Scientist: The surface this nanobody covers is a helix and the neighbouring strand of a BON domain-containing protein from Pseudonocardia.

The target is: MSERYDPDAGRDPRREALDIETAVGVALGRNTRLHGHRITATAGPEGLLTLTGTVATQALRKEVELTCWTLPGVWTLHDELVVGRSTPHVPVRGAAS

The starting binder is: QVQLQESGGGLVQAGGSLRLSCAASGSTSSIDIMGWYRQAPGKEREFVAGITDDGLTVYADSVKGRFTISRDNDTVYLQMNSLKPEDTAVYYCAAAVLVDTVRGIYASYWGQGTQVTVSS

The two are predicted to dock like this:
């Protein structure tokens, strides 16, 4: 594509991303089976949501994925969750979204 | 790569029932989660119900106890009972499809939507 895009300087895409990330955090926090797990959701452009962290089981990973799909504005899911059976490696929170 | 075919929408009186169906075809082994969303005029799309391939279900609070999602392989159903005028919307079937196994990327695929109208 050769088209140039110049977004409105007054627009704040980070506000939109923060709203999605906040909604994900609230939805995940309502699921008591996920308590004790550290899961980070980072919103990207065009409805991309990236998940990082560790969950104890594959079933819990699917619960996290399903929870994310319940939210408006999520169109693509980049699932980087690690499924661990013991002391899981807890990744450092991602720097960018 | 995945196609979704919906059926079962229509006009129904308040208190009535309707059953939506959605059949997936194509690369269906890559489907992880299927579900239903709806969009009423002037409102944003909202989640209604979802189901994983191993039977875990989630419902929006507004439909709990009235709607039931079920799944038979790559066909998903939404049984809608005790319908109310506020359930009037275009209902969309959706599937989360694993499109990049190395990076764990899931893309959403959507049906064209089916109108559900609930009248008094």
């Amino acid at each position: 594509m050769s088209e140039r895009y110049d977004p409105d300087a007054g627009r704040d895409p980070r506000r939109e991303a923060l709203d999605i990330e906040t909604a994900v955090g609230v939805a995940l926090g309502r699921n008591t089976r996920l308590h004790g797990h550290r899961i980070t959701a980072t919103a990207g452009p065009e409805g991309l949501l990236t998940l990082t962290g560790t969950v104890a089981t594959q079933a819990l990973r699917k619960e996290v994925e399903l929870t994310c799909w319940t939210l408006p504005g999520v169109w693509t899911l980049h699932d980087e969750l690690v499924v661990g059976r013991s002391t899981p490696h807890v990744p450092v929170r991602g720097a960018a979204s | 790569q995945v196609q979704l075919q919906e059926s079962g929408g229509g006009l129904v009186q308040a208190g009535g029932s309707l059953r939506l169906s959605c059949a997936a075809s194509g690369s269906t082994s890559s489907i992880d989660i299927m579900g239903w969303y709806r969009q009423a005029p002037g409102k944003e799309r909202e989640f209604v119900a979802g189901i994983t391939d191993d039977g875990l279900t989630v419902y929006a609070d507004s439909v709990k106890g009235r709607f039931t999602i079920s799944r038979d392989n790559d066909t998903v159903y939404l049984q809608m009972n005790s319908l109310k005028p506020e359930d009037t919307a275009v209902y969309y079937c959706a599937a989360a499809v694993l499109v990049d196994t190395v990076r764990g990327i899931y893309a959403s695929y959507w049906g064209q939507g089916t109108q559900v109208t609930v009248s008094s």

Colleague: Numbering runs sequentially along each chain, without an antibody scheme. Structures and binding changes alike come from a model's predictions, not from measurement.

Scientist: The first step is I33L+L56V+Y106N. Binder Ile33 and Leu56 rest on target Leu66, while binder Tyr106 hydrogen-bonds to target Arg61 and Glu65. What is the net effect on binding?

Colleague: A large predicted loss, with no reliable pose. Asparagine may be too short to replace tyrosine, though any of the three could be responsible.

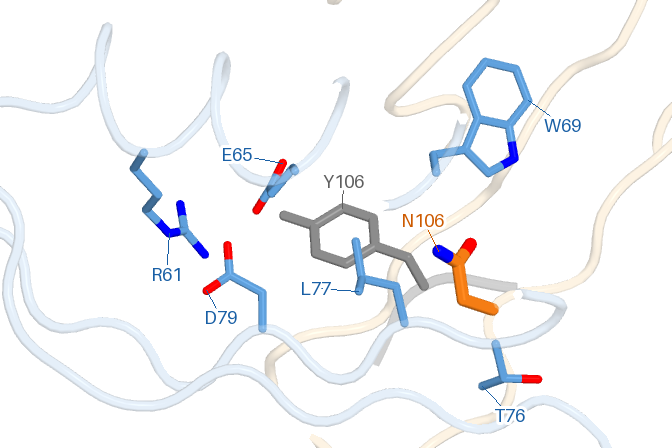
Y106N near target Arg61, Glu65 and Trp69, with the old side chain gray, the new one orange and target residues blue. Throughout, dashed lines are the polar contacts of just the one model drawn; the discussion ignores those that don't recur across predictions.

Scientist: D32R+R103H+Y106W changes that tyrosine, Asp32's salt bridge to target Lys62, and Arg103, whose backbone bonds to target His78. Is it a stronger binder?

Colleague: No, it is predicted to be far weaker, with no convincing placement. Arginine may repel Lys62.

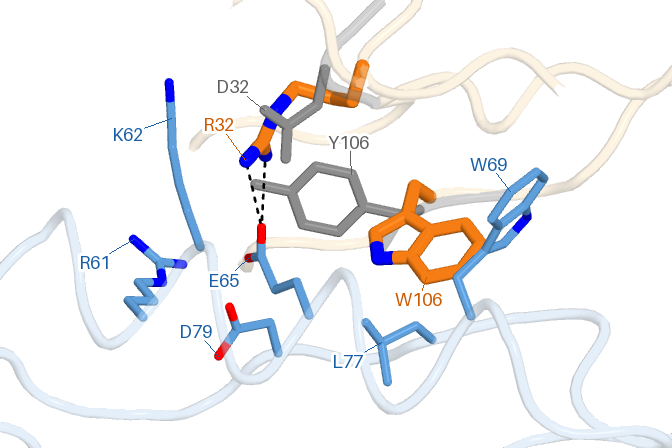
Y106W and D32R near target Arg61, Lys62 and Glu65.

Scientist: In L56K+R103N+G104Y, Leu56 starts against target Glu63 and Leu66, and the other two make backbone bonds to target His78 and Asp79. Could it tighten the hold?

Colleague: No, the modelled hold is far looser and the pose uncertain. Lysine may suit the greasy Leu66 poorly.

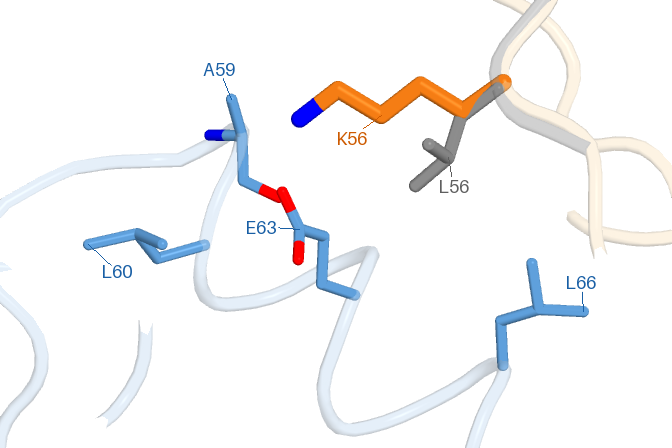
L56K, overlaid on the earlier pose, near target Glu63 and Leu66.

Scientist: With G50A+L56I+S108M, Gly50 grazes target Leu66, Leu56 rests on it, and Ser108 bonds to target Trp75's backbone. Would the variant lose grip?

Colleague: Yes, its predicted grip loosens greatly. With no dependable pose, the cause is unclear.

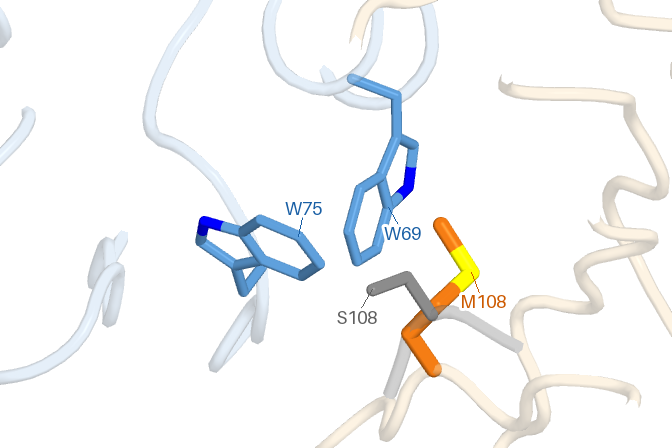
S108M beside target Trp69 and Trp75.

Scientist: What is the net effect of T52N+V58R+G104Y? Thr52 grazes target Leu66, Val58 packs against it, and Gly104 pairs with target Asp79's backbone.

Colleague: A predicted gain, so this becomes the working design. Asn52 brushes target Lys62, Arg58 adds target Thr67 and a hydrogen bond to Thr70, and Tyr104 lies against target Arg61 and Asp79. The longer side chains probably cover more surface.

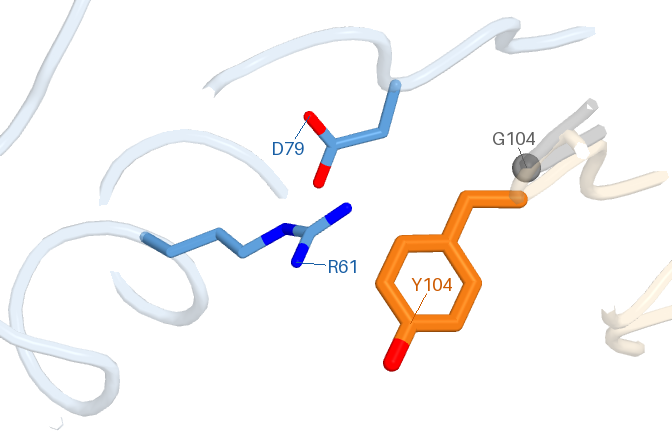
G104Y beside target Arg61 and Asp79.

Scientist: R103S+Y104G+S108R removes that tyrosine, along with Arg103, now grazing target Asp79, and Ser108, bonded to target Trp69 and Trp75. Is it stronger?

Colleague: No, weaker in the prediction. Arg108 packs against both tryptophans, but glycine gives up the packing on target Arg61 and Asp79, which may cost more.

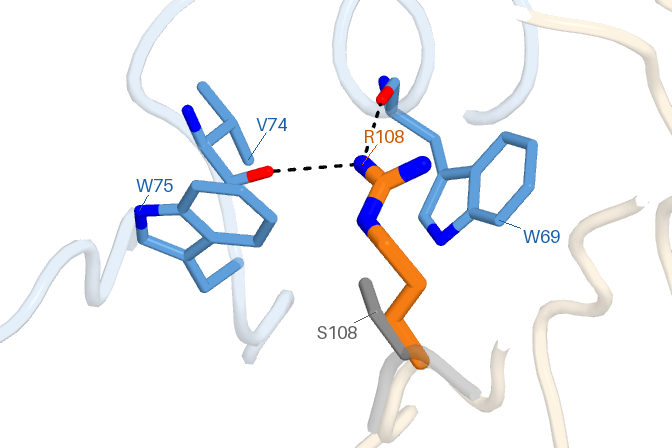
S108R among target Trp69, Val74 and Trp75.

Scientist: Could L56I+R58S+I105M hold tighter? Leu56 and Arg58 cover the target helix around Leu66, and Ile105 touches target His78.

Colleague: No, a far looser hold is expected. Met105 keeps His78, but Ile56 only skims Leu66 and Ser58 loses target Thr67 and Thr70. Thinner coverage of the helix is the likely cause.

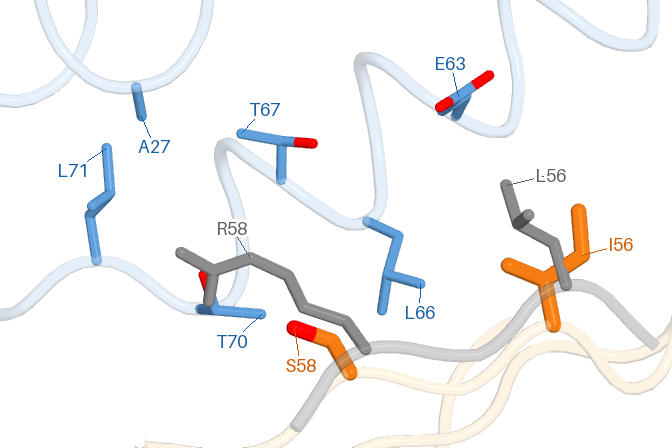
R58S and L56I near target Glu63, Leu66, Thr67 and Thr70.

Scientist: Would D32L+Y106M lose grip? Asp32 sits near the like-charged target Glu65, while Tyr106 hydrogen-bonds to that glutamate and touches target Leu77.

Colleague: No, the modelled grip tightens, and both substitutions are kept. Leu32 makes no lasting contact, and Met106 retains the packing without the bond to Glu65. Relief of charge repulsion may explain it.

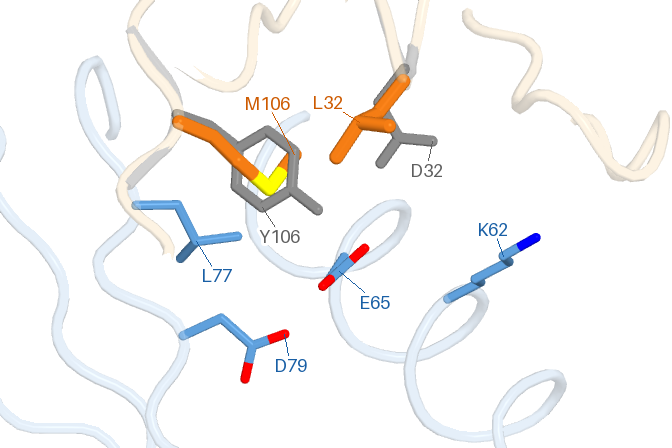
Y106M and D32L near target Lys62, Glu65 and Leu77.

Scientist: In N52A+M106F, Asn52 now leans on target Leu66, and Met106 on target Glu65 and Leu77. What is the net effect?

Colleague: A computed loss. Phe106 keeps the same partners, but Ala52 loses contact and binder Asp54's salt bridge to target Lys62 disappears, so CDR2 may be the weak point.

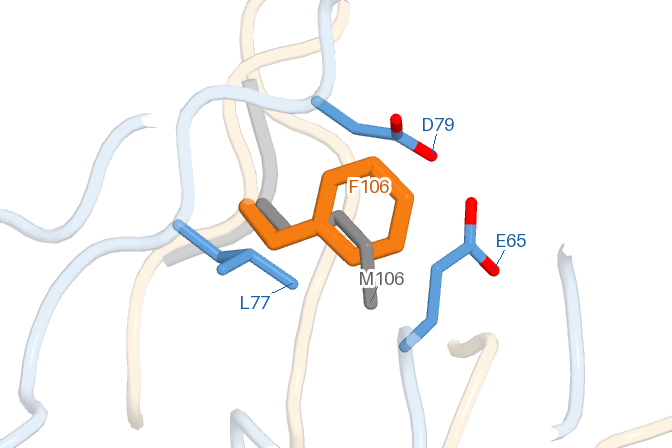
M106F beside target Glu65, Leu77 and Asp79.

Scientist: Is T101A+V102R+A107M stronger? Thr101 and Val102 have no lasting contacts, and Ala107 just reaches target Trp75.

Colleague: Yes, it is predicted stronger and becomes the working design. Met107 nestles among target Cys68, Trp69 and Val74 through Leu77, while Arg102's backbone bonds to target His78. The pose shifts, with Ile105 taking over Met106's contacts. Filling that hydrophobic patch plausibly helps, though Met107 is not tested alone.

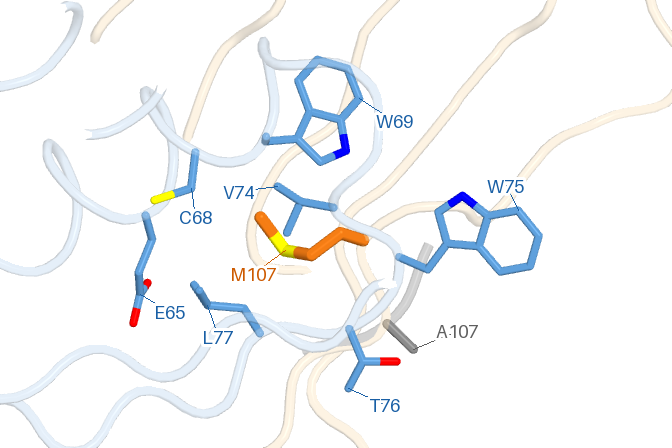
A107M, with the old binder overlaid on the new pose, among target Cys68, Trp69, Trp75 and Leu77.

Scientist: Could S29D+V99I tighten the hold? Neither Ser29 nor Val99 steadily touches the target.

Colleague: No, the predicted hold is looser. The new residues make no steady contact either. Binder Ala95 and Ser108 lose backbone bonds to target Trp69 and Trp75, but the contacts don't explain why.

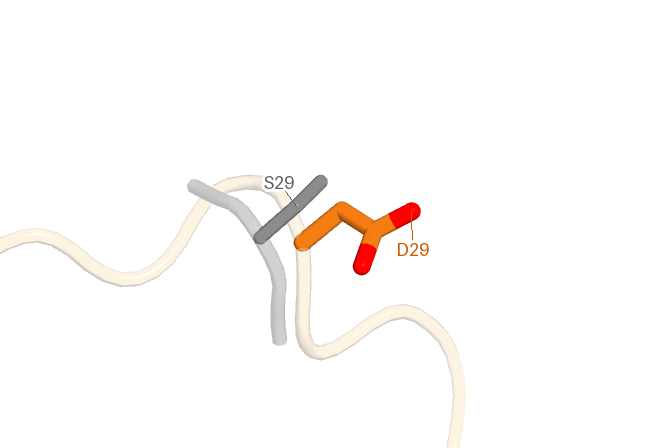
S29D, with no target residue close enough to draw.

Scientist: Would D54Y+R103Y+I105V lose grip? Asp54 pairs with target Lys62, Arg103 lies on target Arg61 and Asp79, and Ile105 on target Glu65 and Leu77.

Colleague: Yes, the computed grip loosens. Tyr54 trades the salt bridge for packing, and residues 103 and 105 slip to target His78 as the pose moves. Both changes could weaken the anchoring.

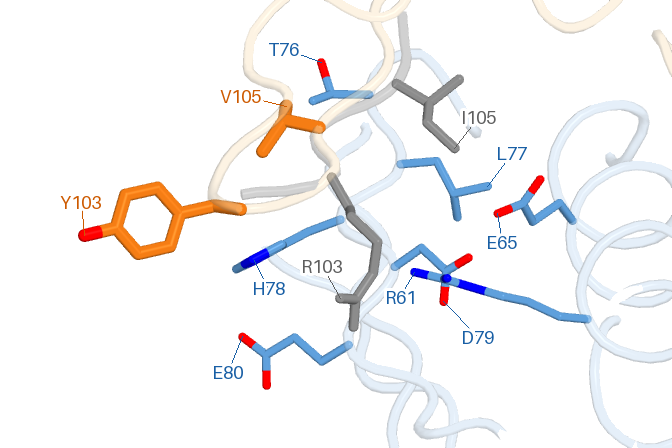
R103Y and I105V near target Arg61, Glu65, Leu77, His78 and Asp79.

Scientist: D53Y+R103I+M107V replaces Asp53, also paired with target Lys62, Arg103 on target Asp79, and Met107 in its hydrophobic patch. What is the net effect?

Colleague: A large predicted loss, with no trustworthy pose. Tyrosine cannot make the salt bridge, and valine is probably too short for the patch.

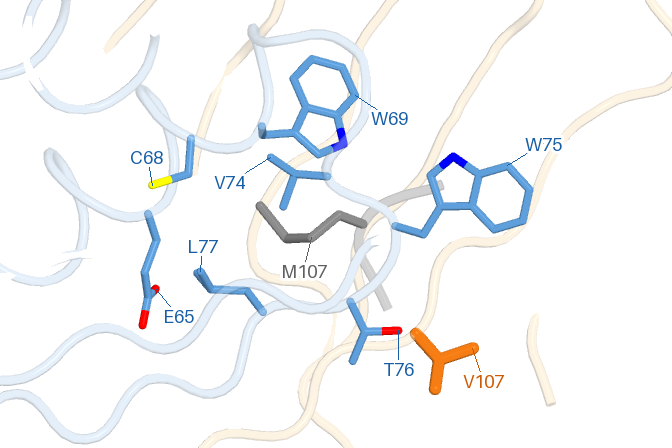
M107V, overlaid on the earlier pose, near target Cys68, Trp69 and Trp75.

Scientist: Is N52F+I105V stronger? Asn52 brushes target Lys62, Glu63 and Leu66, and Ile105 pairs with target Leu77's backbone.

Colleague: No, it is modelled as far weaker. Phe52 packs on Lys62 and Leu66, but Val105 again slips to target His78, and binder Tyr37 and Phe47 lose contacts with target Trp69. The bulky ring or shorter valine may upset the fit.

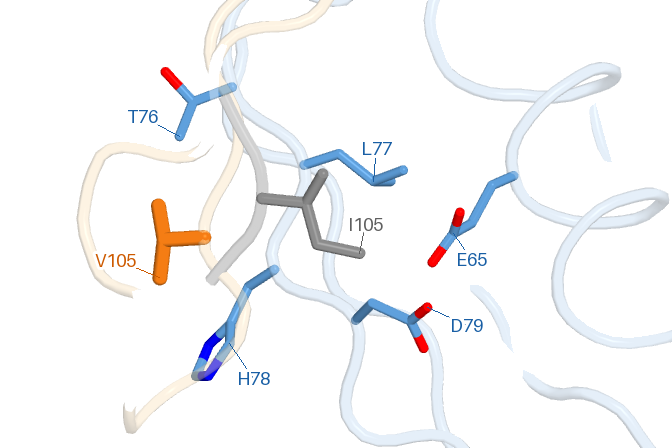
I105V near target Glu65, Leu77 and His78.

Scientist: Could G50D+S108M hold tighter? Gly50 skims target Leu66 and Trp69, and Ser108 bonds to the backbone of target Val74 and Trp75.

Colleague: No, the expected hold is far looser. Both new residues reach Trp69, but the pose shifts and binder Tyr37 and Phe47 lose it. They may crowd an already well-covered ring.

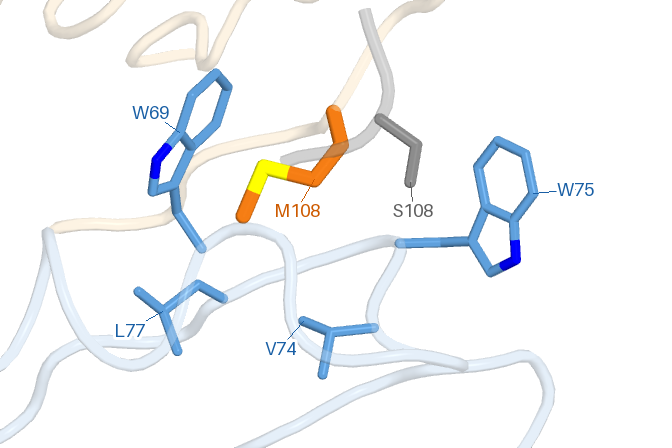
S108M among target Trp69, Val74, Trp75 and Leu77.

Scientist: Would A96P+R103E lose grip? Ala96 touches target Trp69, and Arg103 pairs with target Asp79's backbone, near the like-charged Arg61.

Colleague: Yes, the predicted grip loosens greatly. Pro96 still touches Trp69, but Glu103 moves to target His78, and binder Arg58 loses its salt bridge to target Glu63. Proline may distort the loop, or Asp79 may repel glutamate.

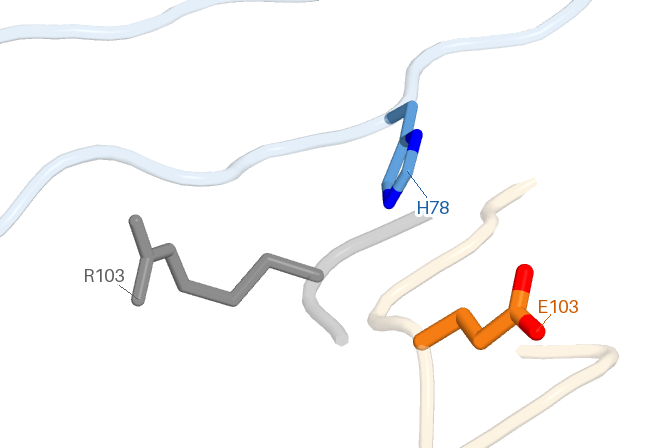
R103E, with the old binder overlaid on the new pose, near target His78.

Scientist: In Y104G+M107E, Tyr104 now packs on and hydrogen-bonds to target His78, and Met107 fills the patch by target Trp69. What is the net effect?

Colleague: A modelled loss. The pose shifts, Gly104 keeps only a backbone pairing with target Asp79, and Glu107 merely grazes target Trp75 and Thr76. Burying a charge in that patch is probably costly.

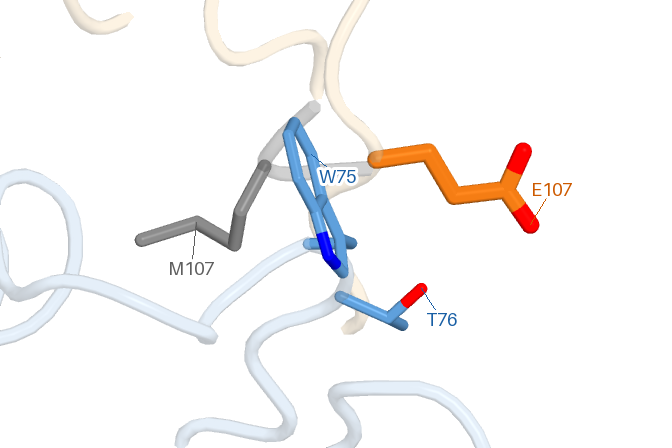
M107E, with the old binder overlaid on the new pose, near target Trp75 and Thr76.

Scientist: Which design is best overall?

Colleague: The one carrying D32L+T52N+V58R+T101A+V102R+G104Y+Y106M+A107M, predicted to bind far better than the start, with a confidently modelled interface.

Its sequence is: QVQLQESGGGLVQAGGSLRLSCAASGSTSSILIMGWYRQAPGKEREFVAGINDDGLTRYADSVKGRFTISRDNDTVYLQMNSLKPEDTAVYYCAAAVLVDARRYIMMSYWGQGTQVTVSS

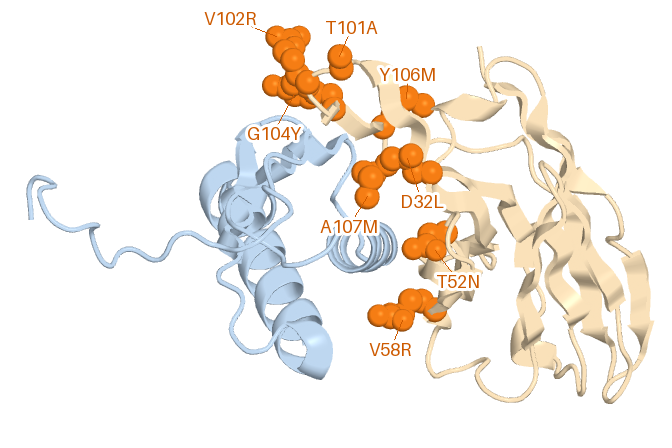
The final complex, with the target pale blue, the binder pale orange and side chains that differ from the start as orange spheres.

Scientist: So what does this target want from a binder?

Colleague: The predictions favor surrounding target Trp69 with binder Ile33, aromatic Tyr37 and Phe47, and small alanines at 94 to 96, plus a long hydrophobic side chain at 107. Along the helix, they favor binder aspartates at 53 and 54 for target Lys62, leucine at 56 for Leu66, and arginine at 58 for Glu63 and Thr70. Along the strand, binder Arg103, Ile105 and Ser108 pair backbones with target Asp79, Leu77 and Trp75, while Tyr104 covers His78.

Substitutions come in groups, so individual credit is tentative. Still, the predictions argue against replacing binder Leu56, enlarging Gly50 or Ser108, shortening Ile105, and putting a short or charged residue at 107.